# Interface edits in a minibinder against a bacterial ABM domain-containing protein

Target sequence: MSGKLVVRIAELEIDPDKLETYRVMLTEEIEASVALEAGVLSLNAVSIKGSPHKIRILEVYANQAAYEAHLQTPHFLKYKNATAGMVTSLTLVDVEPVIMRAKP

Starting minibinder, 71 residues: MSLEDIMHNLFKEMVKLKQQLRQARDAGDKKKYRETMKQYKIAMRKIKKVKKEAKKQGFSPSIIKWMFTFN

The predicted pose of the binder on its target:
Amino acid sequence: MSGKLVVRIAELEIDPDKLETYRVMLTEEIEASVALEAGVLSLNAVSIKGSPHKIRILEVYANQAAYEAHLQTPHFLKYKNATAGMVTSLTLVDVEPVIMRAKP
Amino acid sequence: MSLEDIMHNLFKEMVKLKQQLRQARDAGDKKKYRETMKQYKIAMRKIKKVKKEAKKQGFSPSIIKWMFTFN
Repeated sequence: MSGKLVVRIAELEIDPDKLETYRVMLTEEIEASVALEAGVLSLNAVSIKGSPHKIRILEVYANQAAYEAHLQTPHFLKYKNATAGMVTSLTLVDVEPVIMRAKP
Repeated sequence: MSLEDIMHNLFKEMVKLKQQLRQARDAGDKKKYRETMKQYKIAMRKIKKVKKEAKKQGFSPSIIKWMFTFN
């Protein structure tokens, strides 16, 4: 059964020497995900002011099946494999939506 | 096959097995769930061994975590 939204927050720290390359790869992955996967409703990445190597990503998927499909896409796997040596810290934060809205 | 390739393949196997477990649970298919769980436990043991080997070869803990974490 299709269920509730899957919402994830990823907290990453990136090797400063590789940050520019990482940002290019992240951008390509996010653009491909949003463009190609109907079940990827939103992917928004930001950095902490004054700490550009600290990245925060809010991920919204239509349901669990959509999230599982995302993890198996070529564009996600390319990103994951290419950036393995660039990520110095990863925390996945379990979250519950309080309110989720975006303009068209 | 390099250790990195082995880790990438195990990640893909893990994702597929977790999807199959969820599908079996949602369908109420207890036999399929048990069979898939056996495969999942085998995959988890392989991942444990590969993480240990990766540490010996000098992979940092953050790289090893990234290779096997669902984002």

The site on the ABM domain-containing protein comprised a largely helical stretch from Gln64 to Gly85, the loop residue Val87, and strand residues Leu12 and Thr88 to Leu92. The binder's first helix lay along the helical part, while its third helix and terminal loop reached toward the strands.

All structures and changes in binding described here were computed rather than measured. Each candidate was built on, and compared with, the incumbent, the best design up to that point.

## F11D + K16A + Q19S

In the binder's first helix, Phe11 rested against target Phe76, Leu77 and Lys80. Binder Lys16 grazed target Gln72, to which binder Gln19 hydrogen-bonded while contacting target Glu68. The candidate showed a large predicted loss and was set aside. It could not be placed reliably on the target. Putting a carboxylate against a hydrophobic patch was a plausible cause, although the edits were not separated.

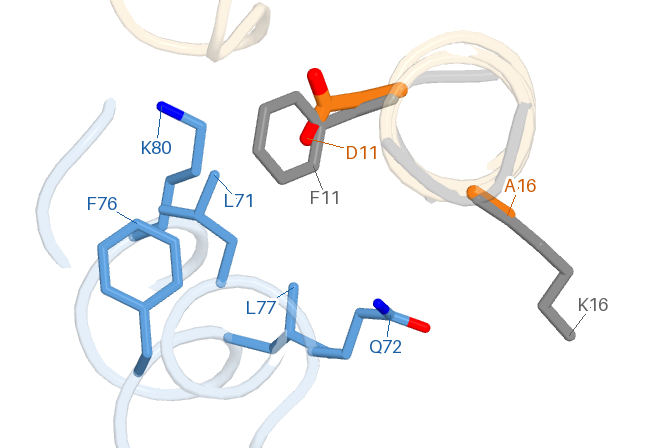
F11D and K16A overlaid on the incumbent's pose near target Gln72, Phe76 and Leu77, with old side chains gray, new ones orange and target residues blue. Only one of the repeated predictions is pictured each time, with dashes for its possible hydrogen bonds; some don't hold up in repeat predictions, and the text doesn't count them.

## N71Y

The binder's last residue, Asn71, touched target Phe76. Tyrosine left predicted binding essentially unchanged and was not kept. Its ring reached target Ala10, Ile57, Glu59 and Leu92, and it hydrogen-bonded to target Tyr79. Why this broader contact brought no benefit was unclear.

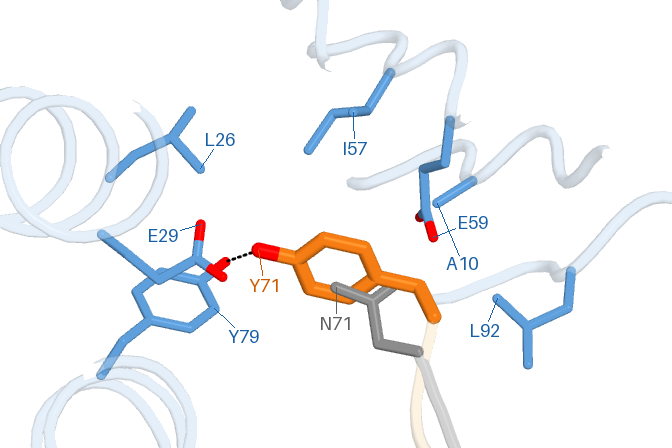
N71Y among target Ala10, Ile57, Glu59, Tyr79 and Leu92.

## W66Q + T69Y + F70Y

Trp66, on the binder's third helix, nestled among target Leu12, Tyr79, Lys80, Ala84, Val87 and Leu90, with hydrogen bonds to target Lys80 and Thr83. In the binder's loop, Thr69 met target Leu90 and Leu92 and bonded through its backbone to target Lys80, while Phe70 touched target Leu71. This combination underperformed severely in silico. No dependable binding geometry emerged, perhaps because glutamine could not fill the largely nonpolar pocket, though either tyrosine may have contributed.

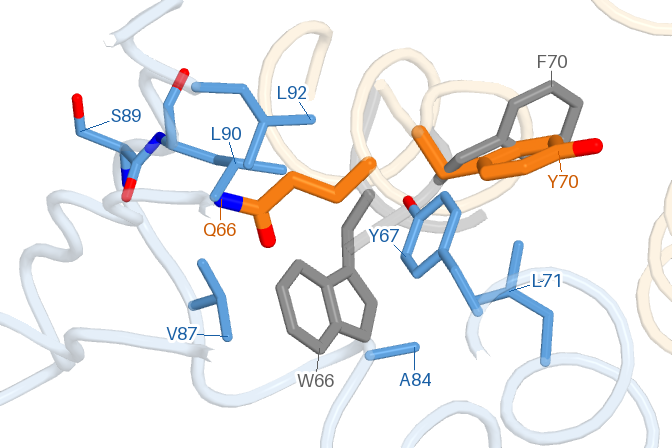
W66Q and F70Y superimposed on the incumbent's pose, with target Leu71, Val87 and Leu90.

## V15N + W66I + T69M

Binder Val15, which lay against target Leu71 and Gln72, was replaced together with the pocket-filling Trp66 and the strand-facing Thr69. A large predicted loss followed, and the binder's position became uncertain. A polar amide beside a leucine and a smaller pocket residue could both have reduced hydrophobic burial.

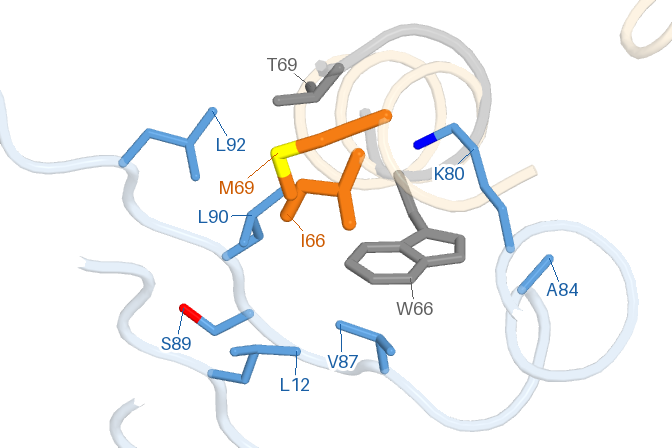
W66I and T69M laid onto the incumbent's pose near target Leu12, Lys80, Leu90 and Leu92.

## Q19T + S62K + N71Q

Binder Ser62 hydrogen-bonded to the target backbone at Val87 and Thr88, while binder Gln19 and Asn71 engaged target Gln72 and Phe76, respectively. The candidate underperformed in silico. On the binder, Thr19 lost the bond to target Gln72, Lys62 the bond to target Val87, and the unedited Lys65 its bond to the backbone of target Leu90. These losses probably outweighed binder Gln71's new backbone bond to target Tyr67 and contact with target Tyr79.

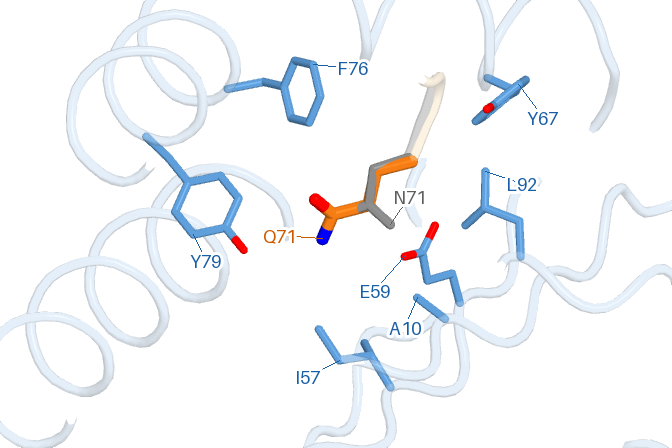
N71Q with target Tyr67, Phe76 and Tyr79.

## I63F

Ile63, on the binder's third helix, touched only target Gly85. Phenylalanine produced a predicted gain, and this candidate replaced the starting design as incumbent. The ring covered target Ala84 as well as Gly85. Such small residues leave a helix surface exposed, which likely suited a broad, flat side chain.

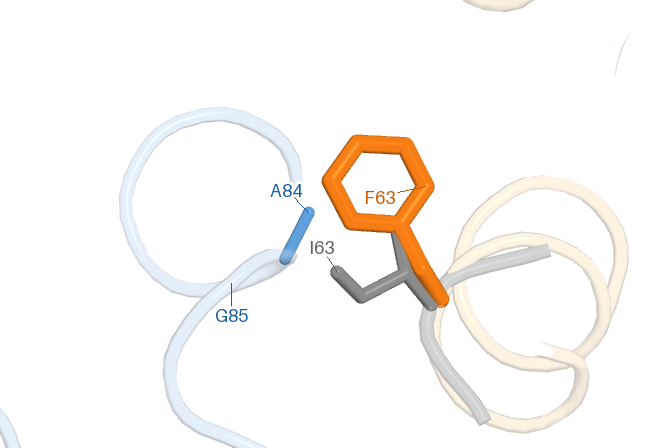
I63F beside target Ala84 and Gly85.

## F11L + R22K + K65R

Binder Phe11 covered the patch around target Phe76, binder Arg22 formed a salt bridge with target Glu68, and binder Lys65 bonded to the backbone of target Leu90. Together these conservative edits caused a large predicted loss. Without a trustworthy model of the complex, the cause remained open, but side-chain shape seemed to matter beyond charge or hydrophobicity.

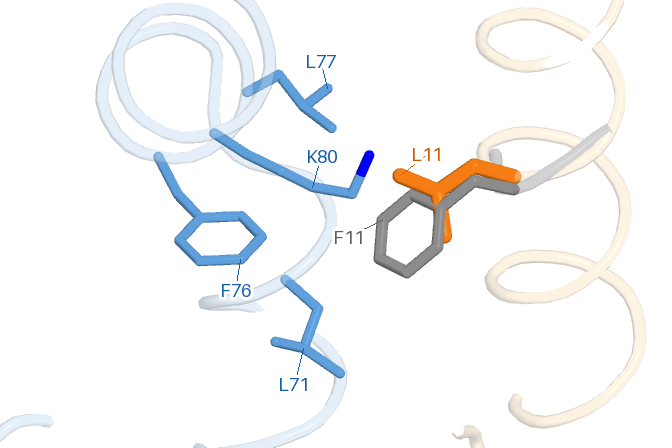
F11L overlaid on the incumbent's pose beside target Phe76, Leu77 and Lys80.

## M67Y

Met67, on the binder's third helix, made only glancing contact with target Lys80 and Ala84. The tyrosine candidate underperformed by a wide margin in silico and had no well-defined placement. The old contacts did not explain this; possibly a rigid ring could not fit where flexible methionine had.

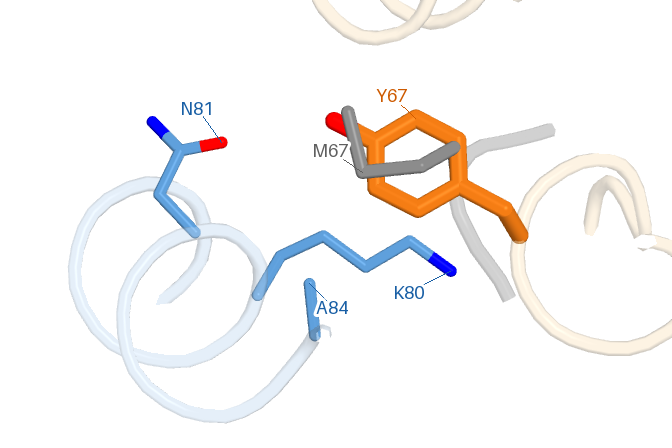
M67Y near target Lys80, Asn81 and Ala84.

## F11D + R22Q + W66Y

These edits changed binder Phe11 on the hydrophobic patch, Arg22 in the salt bridge and Trp66 in the pocket. The predicted loss was large, and no reliable contacts could be assigned. An acid on a nonpolar surface, a missing charge pair and a smaller ring could each have been costly.

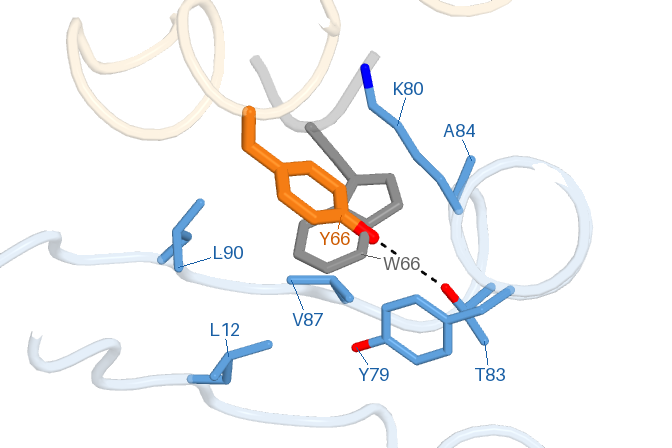
W66Y among target Leu12, Tyr79, Thr83, Val87 and Leu90.

## W66M

Here the only residue edited was binder Trp66, which filled the pocket and hydrogen-bonded to the backbone of target Lys80. Methionine underperformed heavily in silico, leaving the binding mode unresolved. Hydrophobicity alone thus appeared insufficient in this incumbent, which probably relied on the indole's breadth and its hydrogen-bond donor.

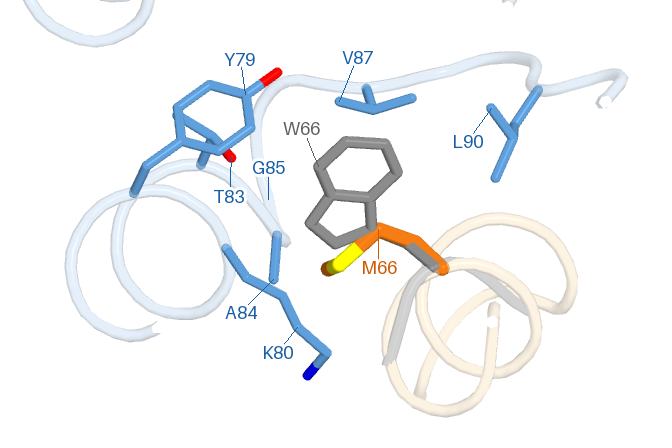
W66M superimposed on the incumbent's pose near target Tyr79, Lys80, Thr83 and Val87.

## K16Y + K65T + F70K

Binder Lys16 skimmed target Gln72, binder Lys65 bonded to the target strand at Leu90, and binder Phe70 leaned on target Leu71. Replacing them gave a large predicted loss, with no credible arrangement of the complex. Threonine may have been too short to reach the strand, and binder Lys70 may have been repelled by nearby target Arg8.

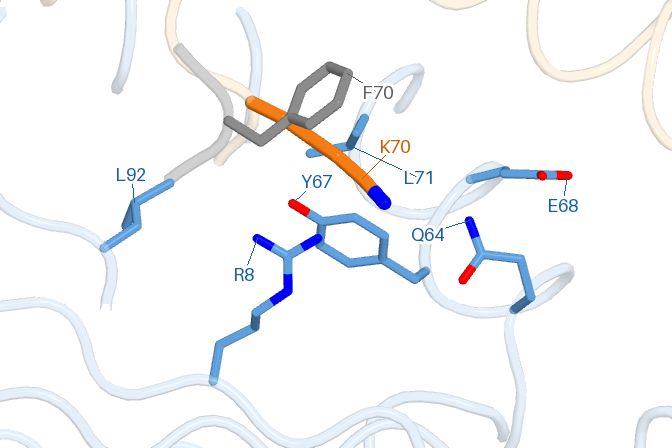
F70K laid onto the incumbent's pose near target Arg8, Tyr67 and Leu71.

## K16I

Binder Lys16, at the interface rim near target Gln72, was next edited alone. The result was neutral in silico, so the incumbent stood. Isoleucine was just as peripheral, which likely explained the tolerance, although binder Phe70 lost its contact with target Leu71.

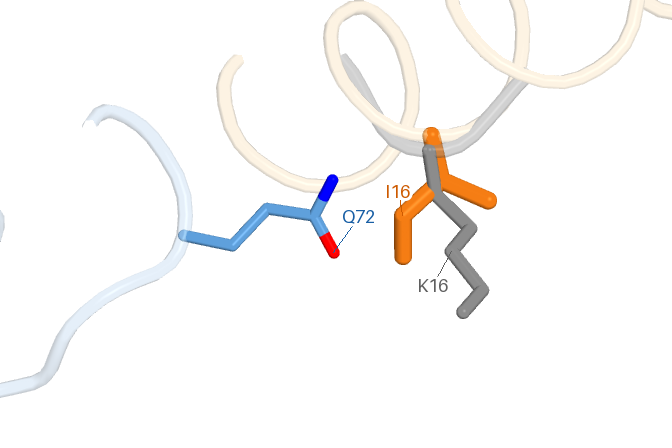
K16I beside target Gln72.

## Q19D

Binder Gln19 lay against target Glu68 and hydrogen-bonded to target Gln72. Aspartate brought a large predicted loss. The hydrogen bond survived, but the new carboxylate sat close to target Glu68, and binder Arg22 no longer packed against that glutamate. Repulsion between like charges was the likeliest explanation.

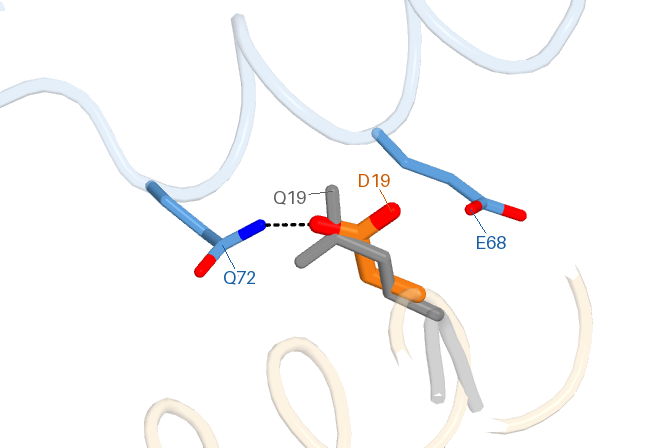
Q19D with target Glu68 and Gln72.

## F70E

In the binder's terminal loop, Phe70 contacted target Leu71. The glutamate candidate outperformed the incumbent in silico and succeeded it. Binder Glu70 kept that contact and added a backbone hydrogen bond to target Tyr67, while binder Arg22 and Asn71 lost their packing against target Ala65 and Phe76, respectively. Since the new bond used the main chain, the benefit may have come from a shift of the loop; attraction to target Arg8 was also conceivable, though no salt bridge appeared.

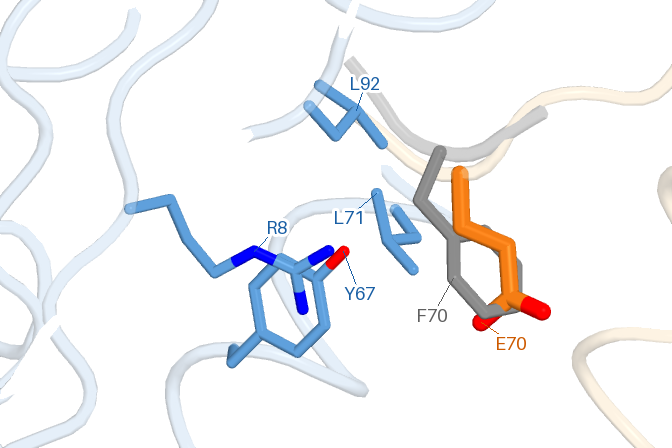
F70E with target Arg8, Tyr67, Leu71 and Leu92.

## W66N + T69W + E70V

Binder Trp66 occupied the pocket, binder Thr69 lay on target Leu90 and Leu92, and binder Glu70 engaged target Tyr67 and Leu71. The combination yielded a predicted gain, and all three edits were carried forward.

Binder Asn66 hydrogen-bonded to the backbone of target Ala84 and Val87, while binder Trp69 spread across target Phe76, Tyr79, Lys80, Leu90 and Leu92. Binder Val70 only brushed the strand. Among other shifts, binder His8 gained a hydrogen bond to target Asn81, and binder Ser62 lost its bond to target Val87. The new tryptophan covered part of the old one's surface and plausibly compensated for its removal, although no edit was isolated.

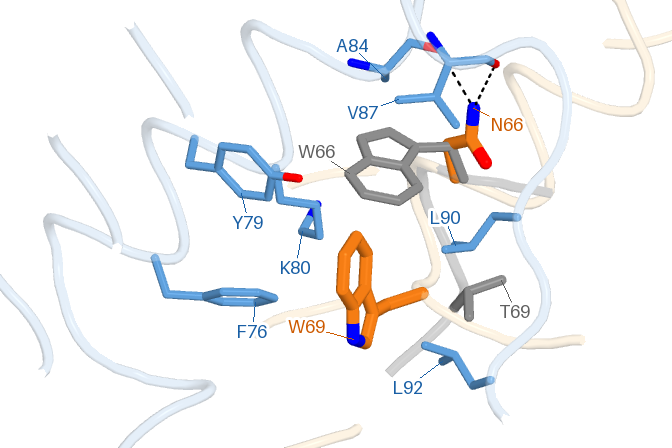
W66N and T69W with target Phe76, Tyr79, Lys80, Ala84 and Val87.

## H8N + N66W + V70E

His8, on the binder's first helix, touched target Leu77 and bonded to target Asn81. Binder Asn66 bonded to the target backbone, and binder Val70 made little contact. The candidate outperformed in silico and became the incumbent.

Binder Asn8 kept the bond to target Asn81, and the restored Trp66 refilled the pocket, bonding to target Lys80 and Thr83. Binder Trp69 gave up target Tyr79 and Leu90 but gained a hydrogen bond to target Tyr67. Binder Ser62 regained its bond to target Val87, while binder Glu70 stayed marginal. Burying both tryptophans probably helped, though the other edits could have shared the credit.

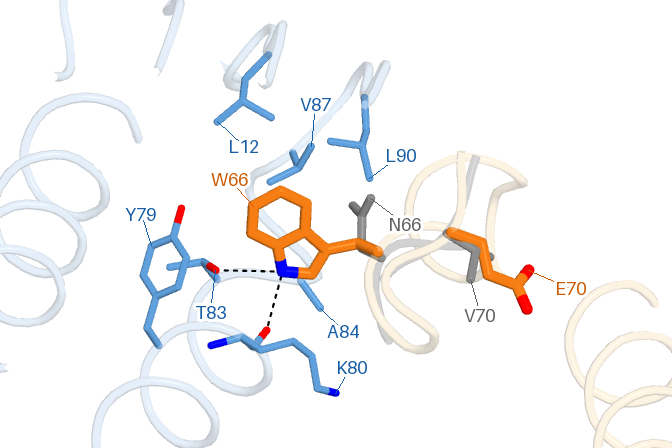
N66W and V70E with target Leu12, Tyr79, Lys80, Thr83 and Leu90.

## K12H

Lys12, on the binder's first helix, lay against target Leu77. Histidine led to a predicted loss and was not retained. It scarcely reached that leucine, although binder Asn8 gained a hydrogen bond to target Lys80. Lysine's long aliphatic stem presumably covered the leucine better than the shorter imidazole side chain.

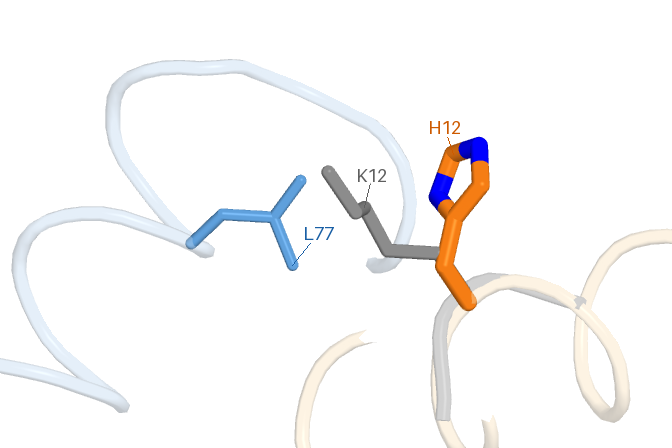
K12H beside target Leu77.

## The final design and the target's preferences

The best design carried H8N + I63F + T69W + F70E. It far outperformed the start in silico, and its interface was predicted with confidence.

Final sequence: MSLEDIMNNLFKEMVKLKQQLRQARDAGDKKKYRETMKQYKIAMRKIKKVKKEAKKQGFSPSFIKWMFWEN

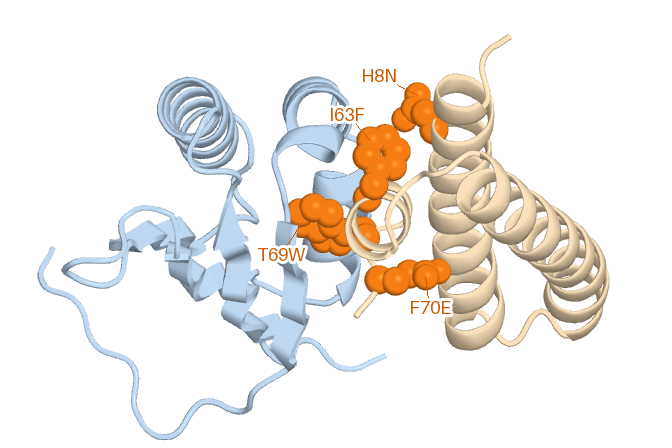
The final complex, with the target pale blue, the binder pale orange and side chains that differ from the start as orange spheres.

The predictions favored large aromatics toward the binder's C-terminus: Trp66 in the pocket between target helix and strands, Trp69 against target Phe76, Lys80 and Leu92, and Phe63 over target Ala84 and Gly85. Alongside these, binder Ser62 and Lys65 supplied hydrogen bonds to the target backbone, and glutamate was preferred to phenylalanine at binder position 70.

On the first helix, the favored binder kept nonpolar Phe11 and Val15, a long Lys12 against target Leu77, and Asn8 bonded to target Asn81. It presented neutral Gln19 and cationic Arg22 to target Glu68. Of these binder positions, only 12 and 19 were tested singly.

The predictions disfavored an acid at binder position 19, tyrosine at 67, histidine at 12 and, unless tryptophan occupied 69, every smaller residue tried at 66. All combinations that replaced binder Phe11 also fared poorly, whereas isoleucine at 16 or tyrosine at 71 made little predicted difference.